Reshaping a helical minibinder against a DH domain

The starting design is an 87-residue minibinder whose three helices lie across a mostly helical surface of a DH domain-containing protein from Strongyloidea. Helices 1 and 2 cover separate patches, and the long helix 3 runs the length of the site.

Target sequence: MVPTFSQVYHDLLRSEEEFVAELRTCVDNYVRLLDDINVPPEIVANKEKLALNVTELYNFHANVMLKGLNYYSDDPGKVSFFHG

Starting binder sequence: MNKIKDPKDVKEFIEEVEKINEKLGDYGEYPGDFKDRFAEIMKKAKKGEMPPEEVKKELIEYKKVEREMAKKFKEKMEELEKYVEKS

Predicted structure:
Amino acid sequence: MVPTFSQVYHDLLRSEEEFVAELRTCVDNYVRLLDDINVPPEIVANKEKLALNVTELYNFHANVMLKGLNYYSDDPGKVSFFHG
Amino acid sequence: MNKIKDPKDVKEFIEEVEKINEKLGDYGEYPGDFKDRFAEIMKKAKKGEMPPEEVKKELIEYKKVEREMAKKFKEKMEELEKYVEKS
């Protein structure tokens, strides 16, 4: 069966939703774990830099990519949201 | 290494997470390039110049490395979780 463009767009949206959820879990688990008194002090001393880039990736996918895909879900050819 | 047992393991854990985070940073510069690539692929697809299966391959598989690195980060957090739970 050959997928339609609408079916591919829906697959992209679903894939992005799943990835955002995966990234959110990574960030939330990291933040939760660093509140634990039993975390080695050396890890605490590095806490911000160890998760900086996964946090930035989450923010991009959640706030730019997924929001854009949801906004254009009824007209997938409207990709102008990435340019303004 | 999969488990934190002593001070040497803590240092190795930090080094491994730093490497994963560095790889994710390479993809942090990526959003600008991905946005332009995404727009071009969608433009071609709307014109009928790219078949739907190729669109799927280009855009869904594109983030395979990002997902792999995020999975590795998650696995490291699970190692830390097991360590703090045993303490």
């Amino acid at each position: 069966m050959v997928p339609t463009f609408s079916q591919v767009y829906h697959d992209l949206l679903r894939s992005e939703e799943e990835f955002v959820a995966e990234l959110r879990t990574c960030v939330d688990n990291y933040v939760r774990l660093l509140d634990d008194i039993n975390v080695p002090p050396e890890i605490v001393a590095n806490k911000e830099k160890l998760a900086l880039n996964v946090t930035e990736l989450y923010n991009f996918h959640a706030n730019v990519m997924l929001k854009g895909l949801n906004y254009y879900s009824d007209d997938p050819g409207k990709v102008s949201f990435f340019h303004g | 290494m999969n488990k934190i047992k002593d001070p040497k393991d803590v240092k190795e854990f930090i080094e491994e997470v730093e490497k994963i985070n560095e790889k994710l940073g390479d993809y942090g510069e990526y959003p600008g390039d991905f946005k332009d690539r995404f727009a071009e692929i969608m433009k071609k697809a709307k014109k009928g110049e790219m078949p739907p299966e190729e669109v799927k391959k280009e855009l869904i598989e594109y983030k395979k490395v990002e997902r792999e690195m995020a999975k590795k980060f998650k696995e490291k957090m699970e190692e830390l979780e097991k360590y703090v739970e045993k303490s």

All structures and binding outcomes here are computational estimates, and none has been measured. Mutations are always in the binder, and each mutant is compared with the baseline, the best design so far.

The first mutant combines V17S and L24S in helix 1, where V17 rests on the target's L50 and L24 on its N53 and V54. It comes out behind in the prediction. S17 still reaches L50, while S24 hydrogen-bonds to N53 but leaves V54. The serines probably give up too much nonpolar surface, though their effects cannot be separated.

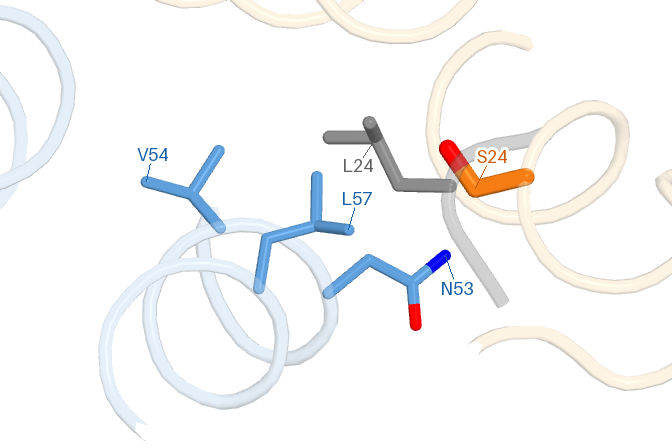
L24S beside target N53, V54 and L57, with the old side chain gray, the new one orange and target residues blue. In every panel, a dashed line is a polar contact in that particular model; a bond that most other predictions lack is treated as absent in the text.

Next come E22D and F73M. The binder's E22, in helix 1, only grazes the target's N53, whereas F73 in helix 3 nestles among the target's C26, Y30, A51 and V54. The prediction puts this pair behind. D22 makes no lasting contact and M73 merely brushes the target's L50, so the lost aromatic packing is the likelier cause.

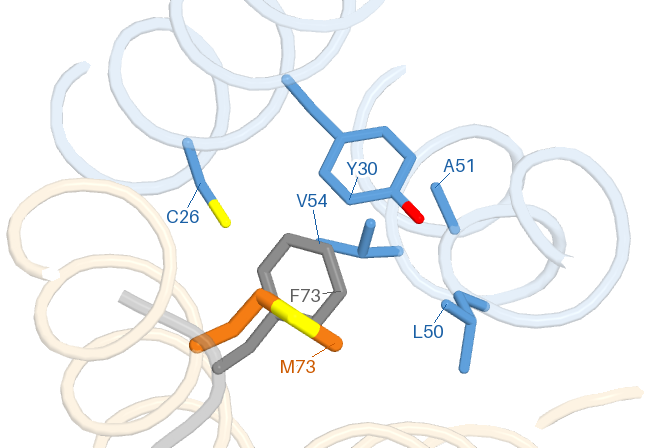
F73M with target C26, Y30, L50, A51 and V54.

G28L adds a side chain in the loop after helix 1, where glycine has no stable contact with the target. It comes out level in the prediction. The leucine reaches the target's N53, E56 and L57, but any gain may be offset by losing a flexible glycine.

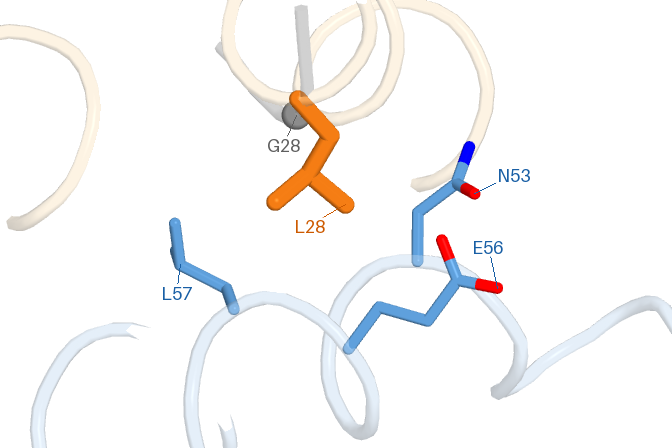
G28L with target N53, E56 and L57.

F34Y and V84S alter distant sites. F34 in helix 2 lies against the target's F60 and M65, and V84, late in helix 3, against its D36, N38 and V39. The mutant falls far behind in the prediction. No reliable bound arrangement emerges, so new contacts cannot be read. Both mutations add polarity where nonpolar groups were packed, and either could be responsible.

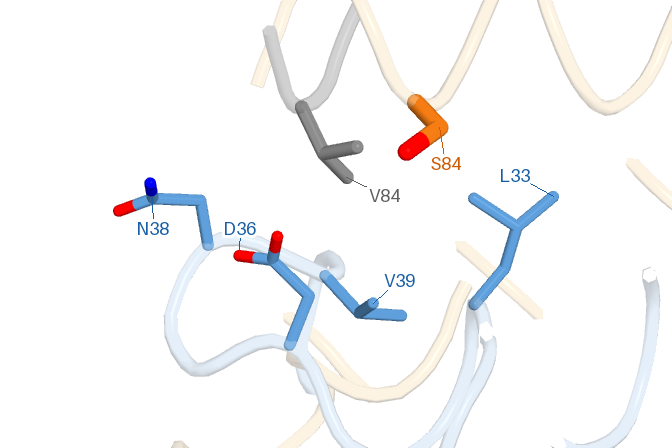
V84S, with the mutant laid onto the baseline's pose, near target L33, D36, N38 and V39.

A39E changes a helix 2 residue with no regular partner, and K74G a helix 3 residue that skims the target's C26. The predicted result is a tie. E39 hydrogen-bonds to the target's S80 and meets its F82, while G74 stays marginal. Both sites may be peripheral, or the effects may cancel.

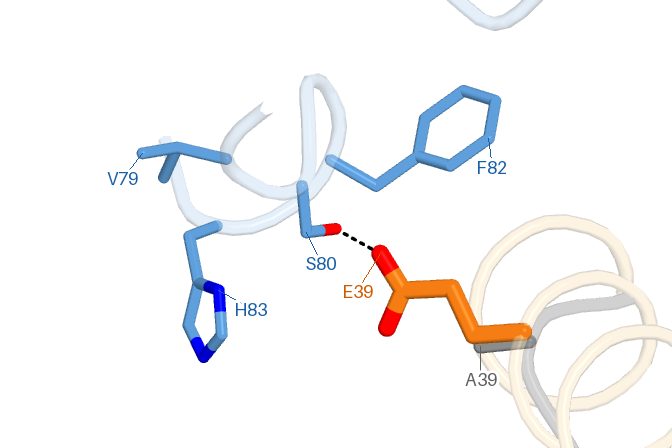
A39E with target V79, S80, F82 and H83.

M42L is paired with L80Y. In helix 2, M42 fits among the target's F5, Y9, P76 and V79; in helix 3, L80 touches its I43. This mutant lands far behind in the prediction, and its placement on the target is uncertain. Branched leucine may fit less well than pliable methionine, or tyrosine may be too bulky.

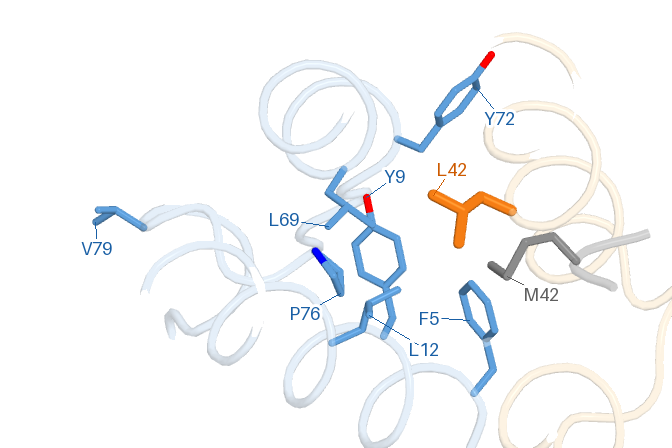
M42L with target F5, Y9, L12, L69, Y72, P76 and V79.

E18L replaces a helix 1 glutamate that forms a salt bridge with the target's K49, and L59Y a helix 3 leucine that contacts its L12. Together they come out ahead in the prediction, and both are carried into the new baseline. L18 lies along the target's K49 and L50. Y59 keeps L12, extends to the target's S15, E16 and M65, and hydrogen-bonds to the side chain and backbone of E16. Tyrosine plausibly suits this mixed patch by offering both a ring and a hydroxyl, although L18 may share the credit.

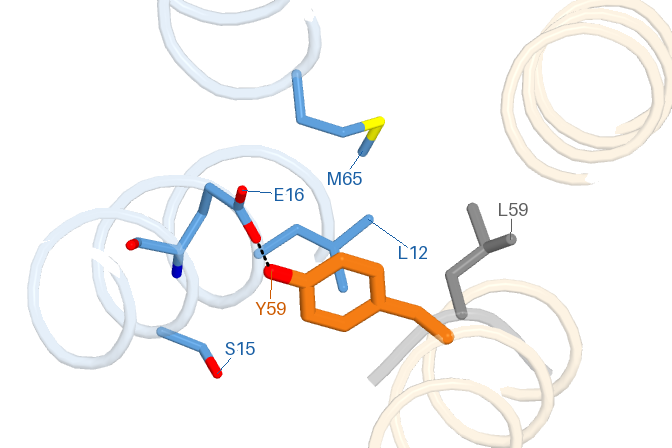
L59Y with target L12, S15, E16 and M65.

On this baseline, F38Y and R67F are tried together. F38 in helix 2 contacts the target's L12, M65 and F81, while R67 in helix 3 leans on its F19 and pairs with its E22. In the prediction, the mutant ends up behind. Y38 retains only M65, and F67 keeps F19 without the salt bridge. A hydroxyl may be unwelcome in the nonpolar surroundings of position 38, but neither mutation is isolated.

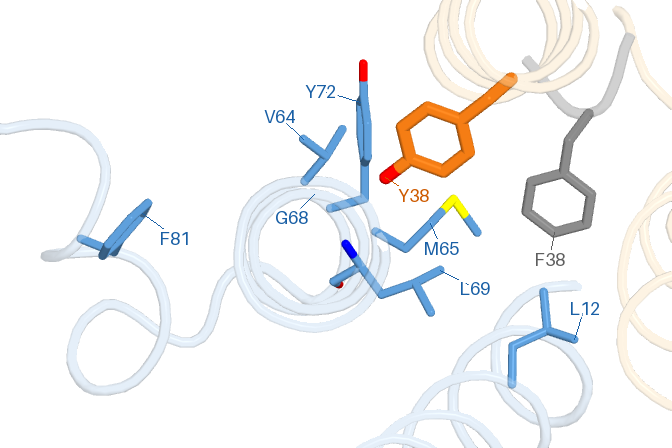
F38Y with target L12, V64, M65, G68, L69, Y72 and F81.

V84F enlarges the valine that meets the target's D36, N38 and V39. It comes out behind in the prediction. The ring trades D36 for the target's P40, which the binder's Y83 then loses. The larger residue seems to displace a neighbor's contact.

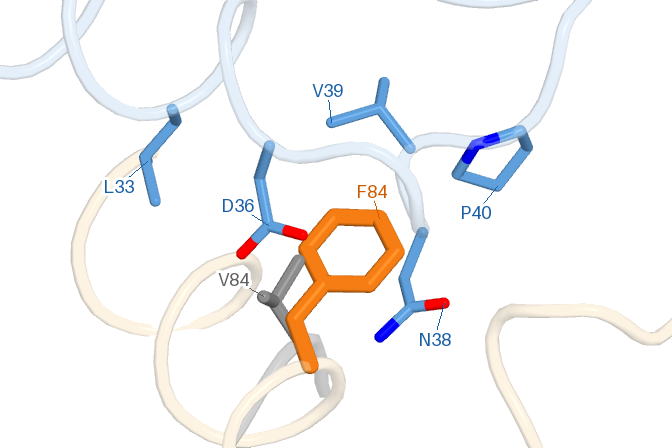
V84F with target L33, D36, N38, V39 and P40.

E66Q removes a charge from helix 3, where E66 sits against the target's F19, L57 and H61 and hydrogen-bonds to H61. The prediction places it ahead, so Q66 joins L18 and Y59 in the baseline. Glutamine preserves the hydrogen bond and the packing on F19 and L57. A neutral amide is probably less costly to bury beside those nonpolar residues than a carboxylate.

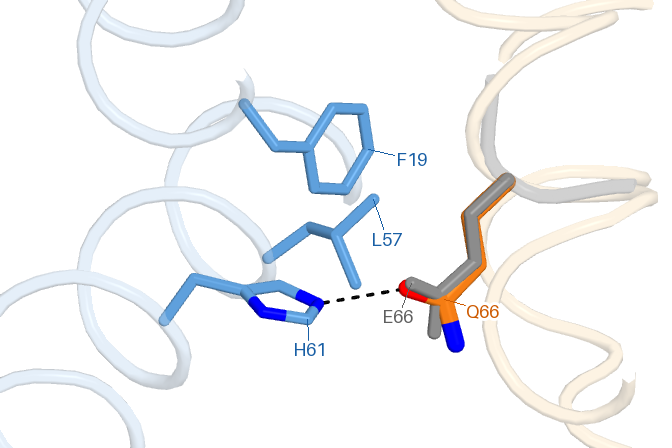
E66Q with target F19, L57 and H61.

F73M returns with E81T, both in helix 3. F73 still packs among the target's C26, Y30, A51 and V54, and E81 bridges to its R32 and touches its L33. The pair finishes far behind in the prediction. M73 makes only glancing contacts, and T81 loses the salt bridge and hardly reaches L33. Both mutants containing M73 lose ground, which suggests that the ring matters, though each carries a second mutation.

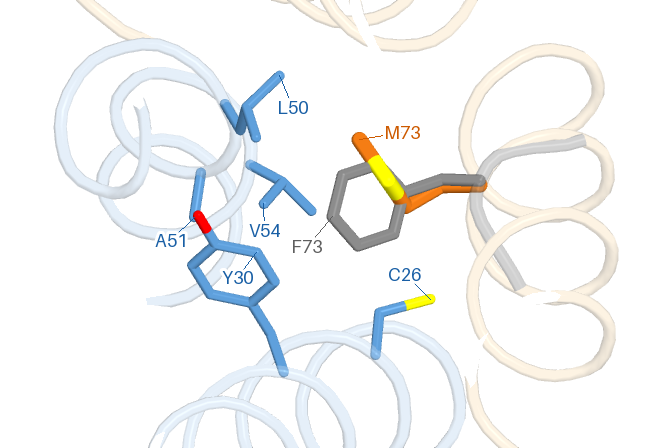
F73M with target C26, Y30, L50, A51 and V54.

Y62I replaces a helix 3 tyrosine that just brushes the target's F60. The mutant drops far behind in the prediction. I62 has no persistent target contact, and the binder's Y27 and Y59 lose their packing on the target's L57 and S15, respectively. Direct contact explains little here; Y62 may instead brace neighboring binder residues.

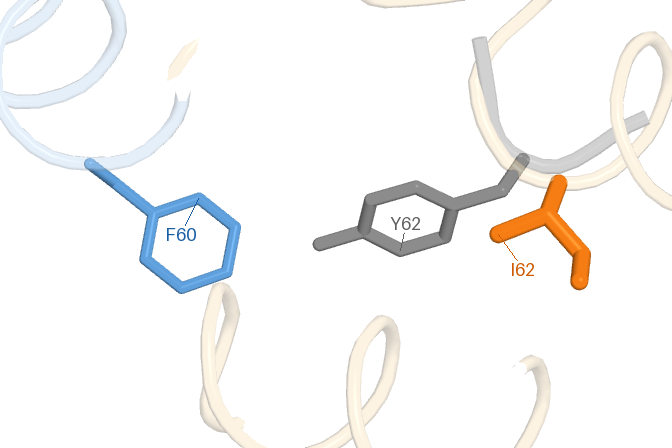
Y62I with target F60.

E53A and Y59W both change helix 3. E53 touches the target's P3, while Y59 spans its L12, S15, E16 and M65 and now hydrogen-bonds to both S15 and E16. This combination trails in the prediction. A53 barely reaches the target, and W59 gains the target's L69 but makes none of those hydrogen bonds. Extra bulk apparently cannot replace the hydroxyl, though E53A may contribute.

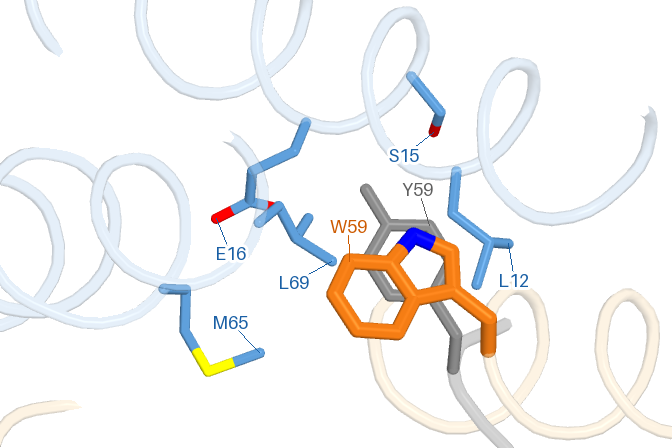
Y59W with target L12, S15, E16, M65 and L69.

V17L lengthens the helix 1 side chain resting on the target's L50. The prediction is essentially unchanged. Leucine contacts the same partner, suggesting that either aliphatic residue covers it adequately.

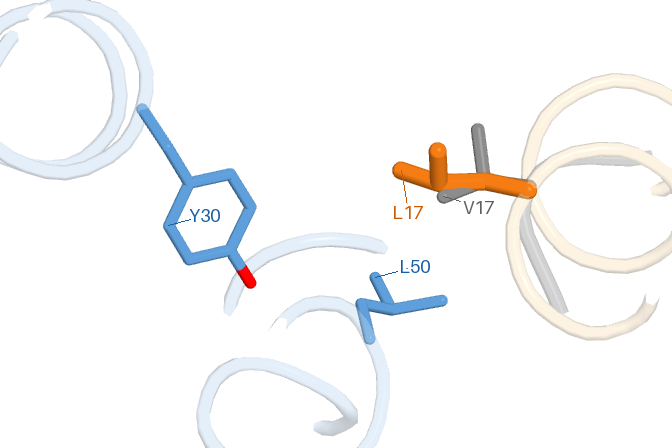
V17L with target Y30 and L50.

L24F puts a ring in helix 1 where leucine contacts the target's V54. It slips behind in the prediction. F24 meets the target's N53 and L57 but leaves V54. Serine also lost V54, so leucine's size and shape may suit that contact best.

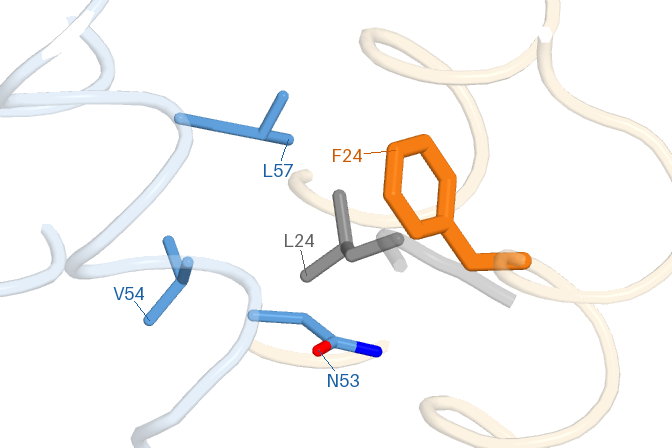
L24F with target N53, V54 and L57.

R67V shortens the helix 3 arginine that touches the target's F19 and pairs with its E22. The two designs come out even in the prediction. V67 keeps F19, and the binder's A70 now meets it too, while the binder's K63 regains a salt bridge to the target's E16. The bridge to E22 appears dispensable or readily compensated, which points toward F38Y in the earlier pairing with R67F.

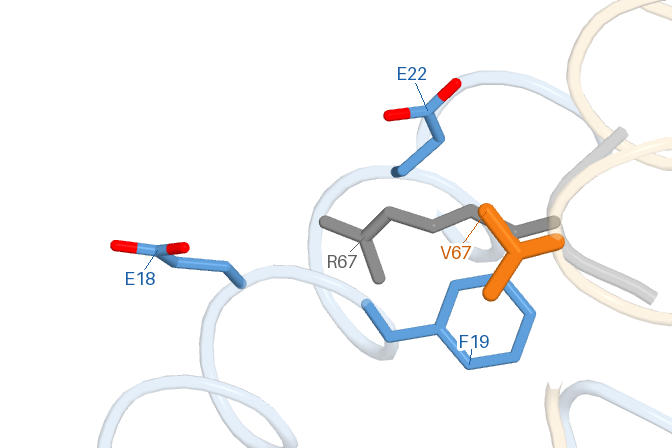
R67V with target E18, F19 and E22.

Y59H puts a smaller ring in place of the tyrosine that packs across the target's L12, S15, E16 and M65 and hydrogen-bonds to S15 and E16. The prediction leaves it far behind. H59 retains only L12. Histidine can form hydrogen bonds but is probably too short to make these. With the leucine and tryptophan results, this supports a need for tyrosine's reach and hydroxyl together.

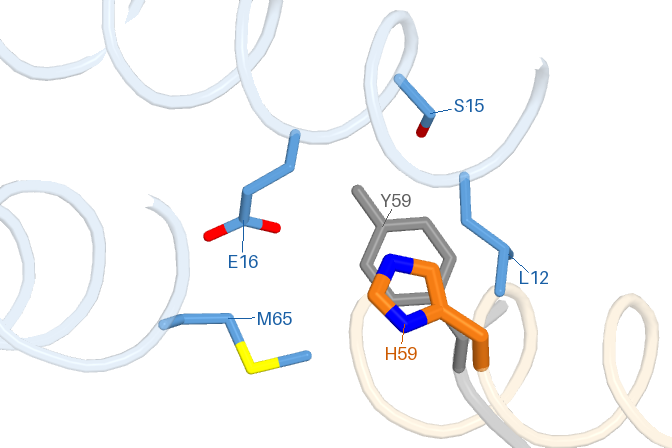
Y59H with target L12, S15, E16 and M65.

G32Y and K46E both lie in helix 2, where G32 has no lasting contact and K46 rests against the target's F5 and K78. The mutant is neither ahead nor behind in the prediction. Y32 reaches the target's V64, and E46 keeps F5, hydrogen-bonds to the target's Y72 and forms a salt bridge with K78. The contacts look favorable and do not explain the tie.

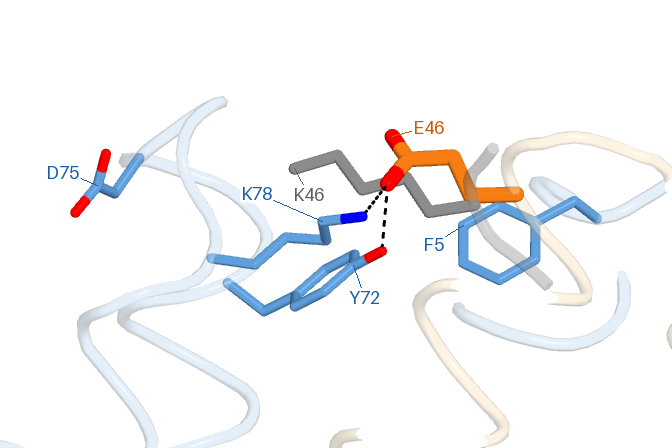
K46E with target F5, Y72, D75 and K78.

N21S is combined with Y62V. N21 in helix 1 hydrogen-bonds to the target's backbone at K49, N53 and V54 and packs against its L50, A51 and N53; Y62 lightly touches the target's F60. The mutant comes out far behind in the prediction. S21 keeps only a hydrogen bond from its own backbone to N53, and V62 makes no consistent contact. Serine seems too short for asparagine's network, but since Y62I alone was very costly, position 62 could account for much of the loss.

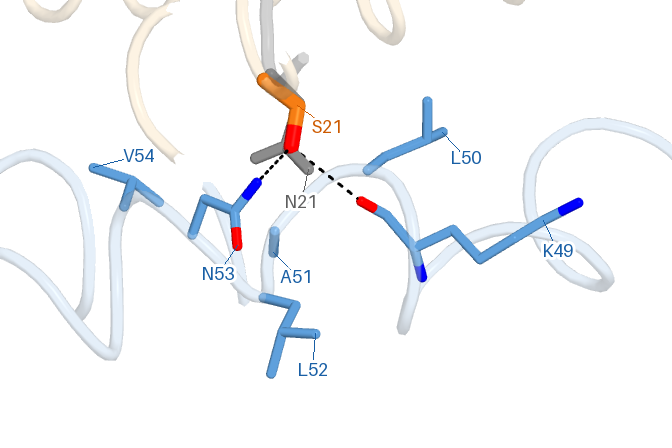
N21S with target K49, L50, A51, L52, N53 and V54.

The best design overall carries E18L, L59Y and E66Q. It comes out far ahead of the start in the prediction, with a confidently modelled interface.

Final binder sequence: MNKIKDPKDVKEFIEEVLKINEKLGDYGEYPGDFKDRFAEIMKKAKKGEMPPEEVKKEYIEYKKVQREMAKKFKEKMEELEKYVEKS

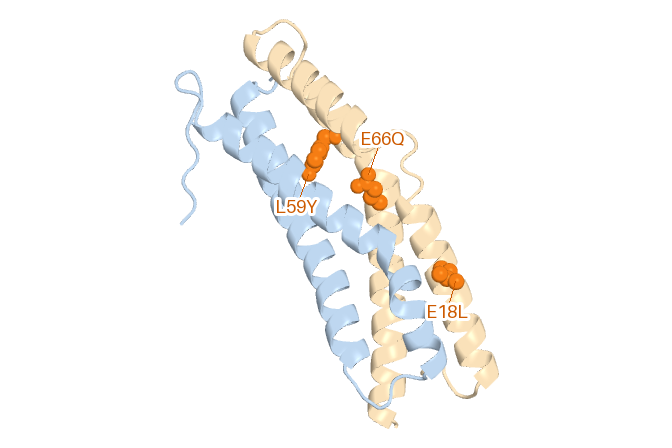
The final complex, with the target pale blue, the binder pale orange and side chains that differ from the start as orange spheres.

Against this target, the predictions favor a helix 3 with tyrosine at 59 to reach the target's S15 and E16, neutral glutamine at 66 to hydrogen-bond to its H61, and tyrosine at 62, perhaps as a structural support. They also favor mid-sized aliphatic residues at binder positions 24 and 84. On less direct evidence from paired mutations, they favor phenylalanine at 73 beside the target's C26 and Y30, asparagine at 21 against the target's backbone, leucine at 18, and keeping F34, F38, M42, L80 and E81.

Binder positions 17, 28 and 67 tolerate some change, and added contacts from 28, 32, 39 and 46 bring no predicted gain. The predictions argue against burying a charge at 66, replacing either tyrosine at 59 or 62, putting rings at 24 or 84, and making the nonpolar contacts more polar.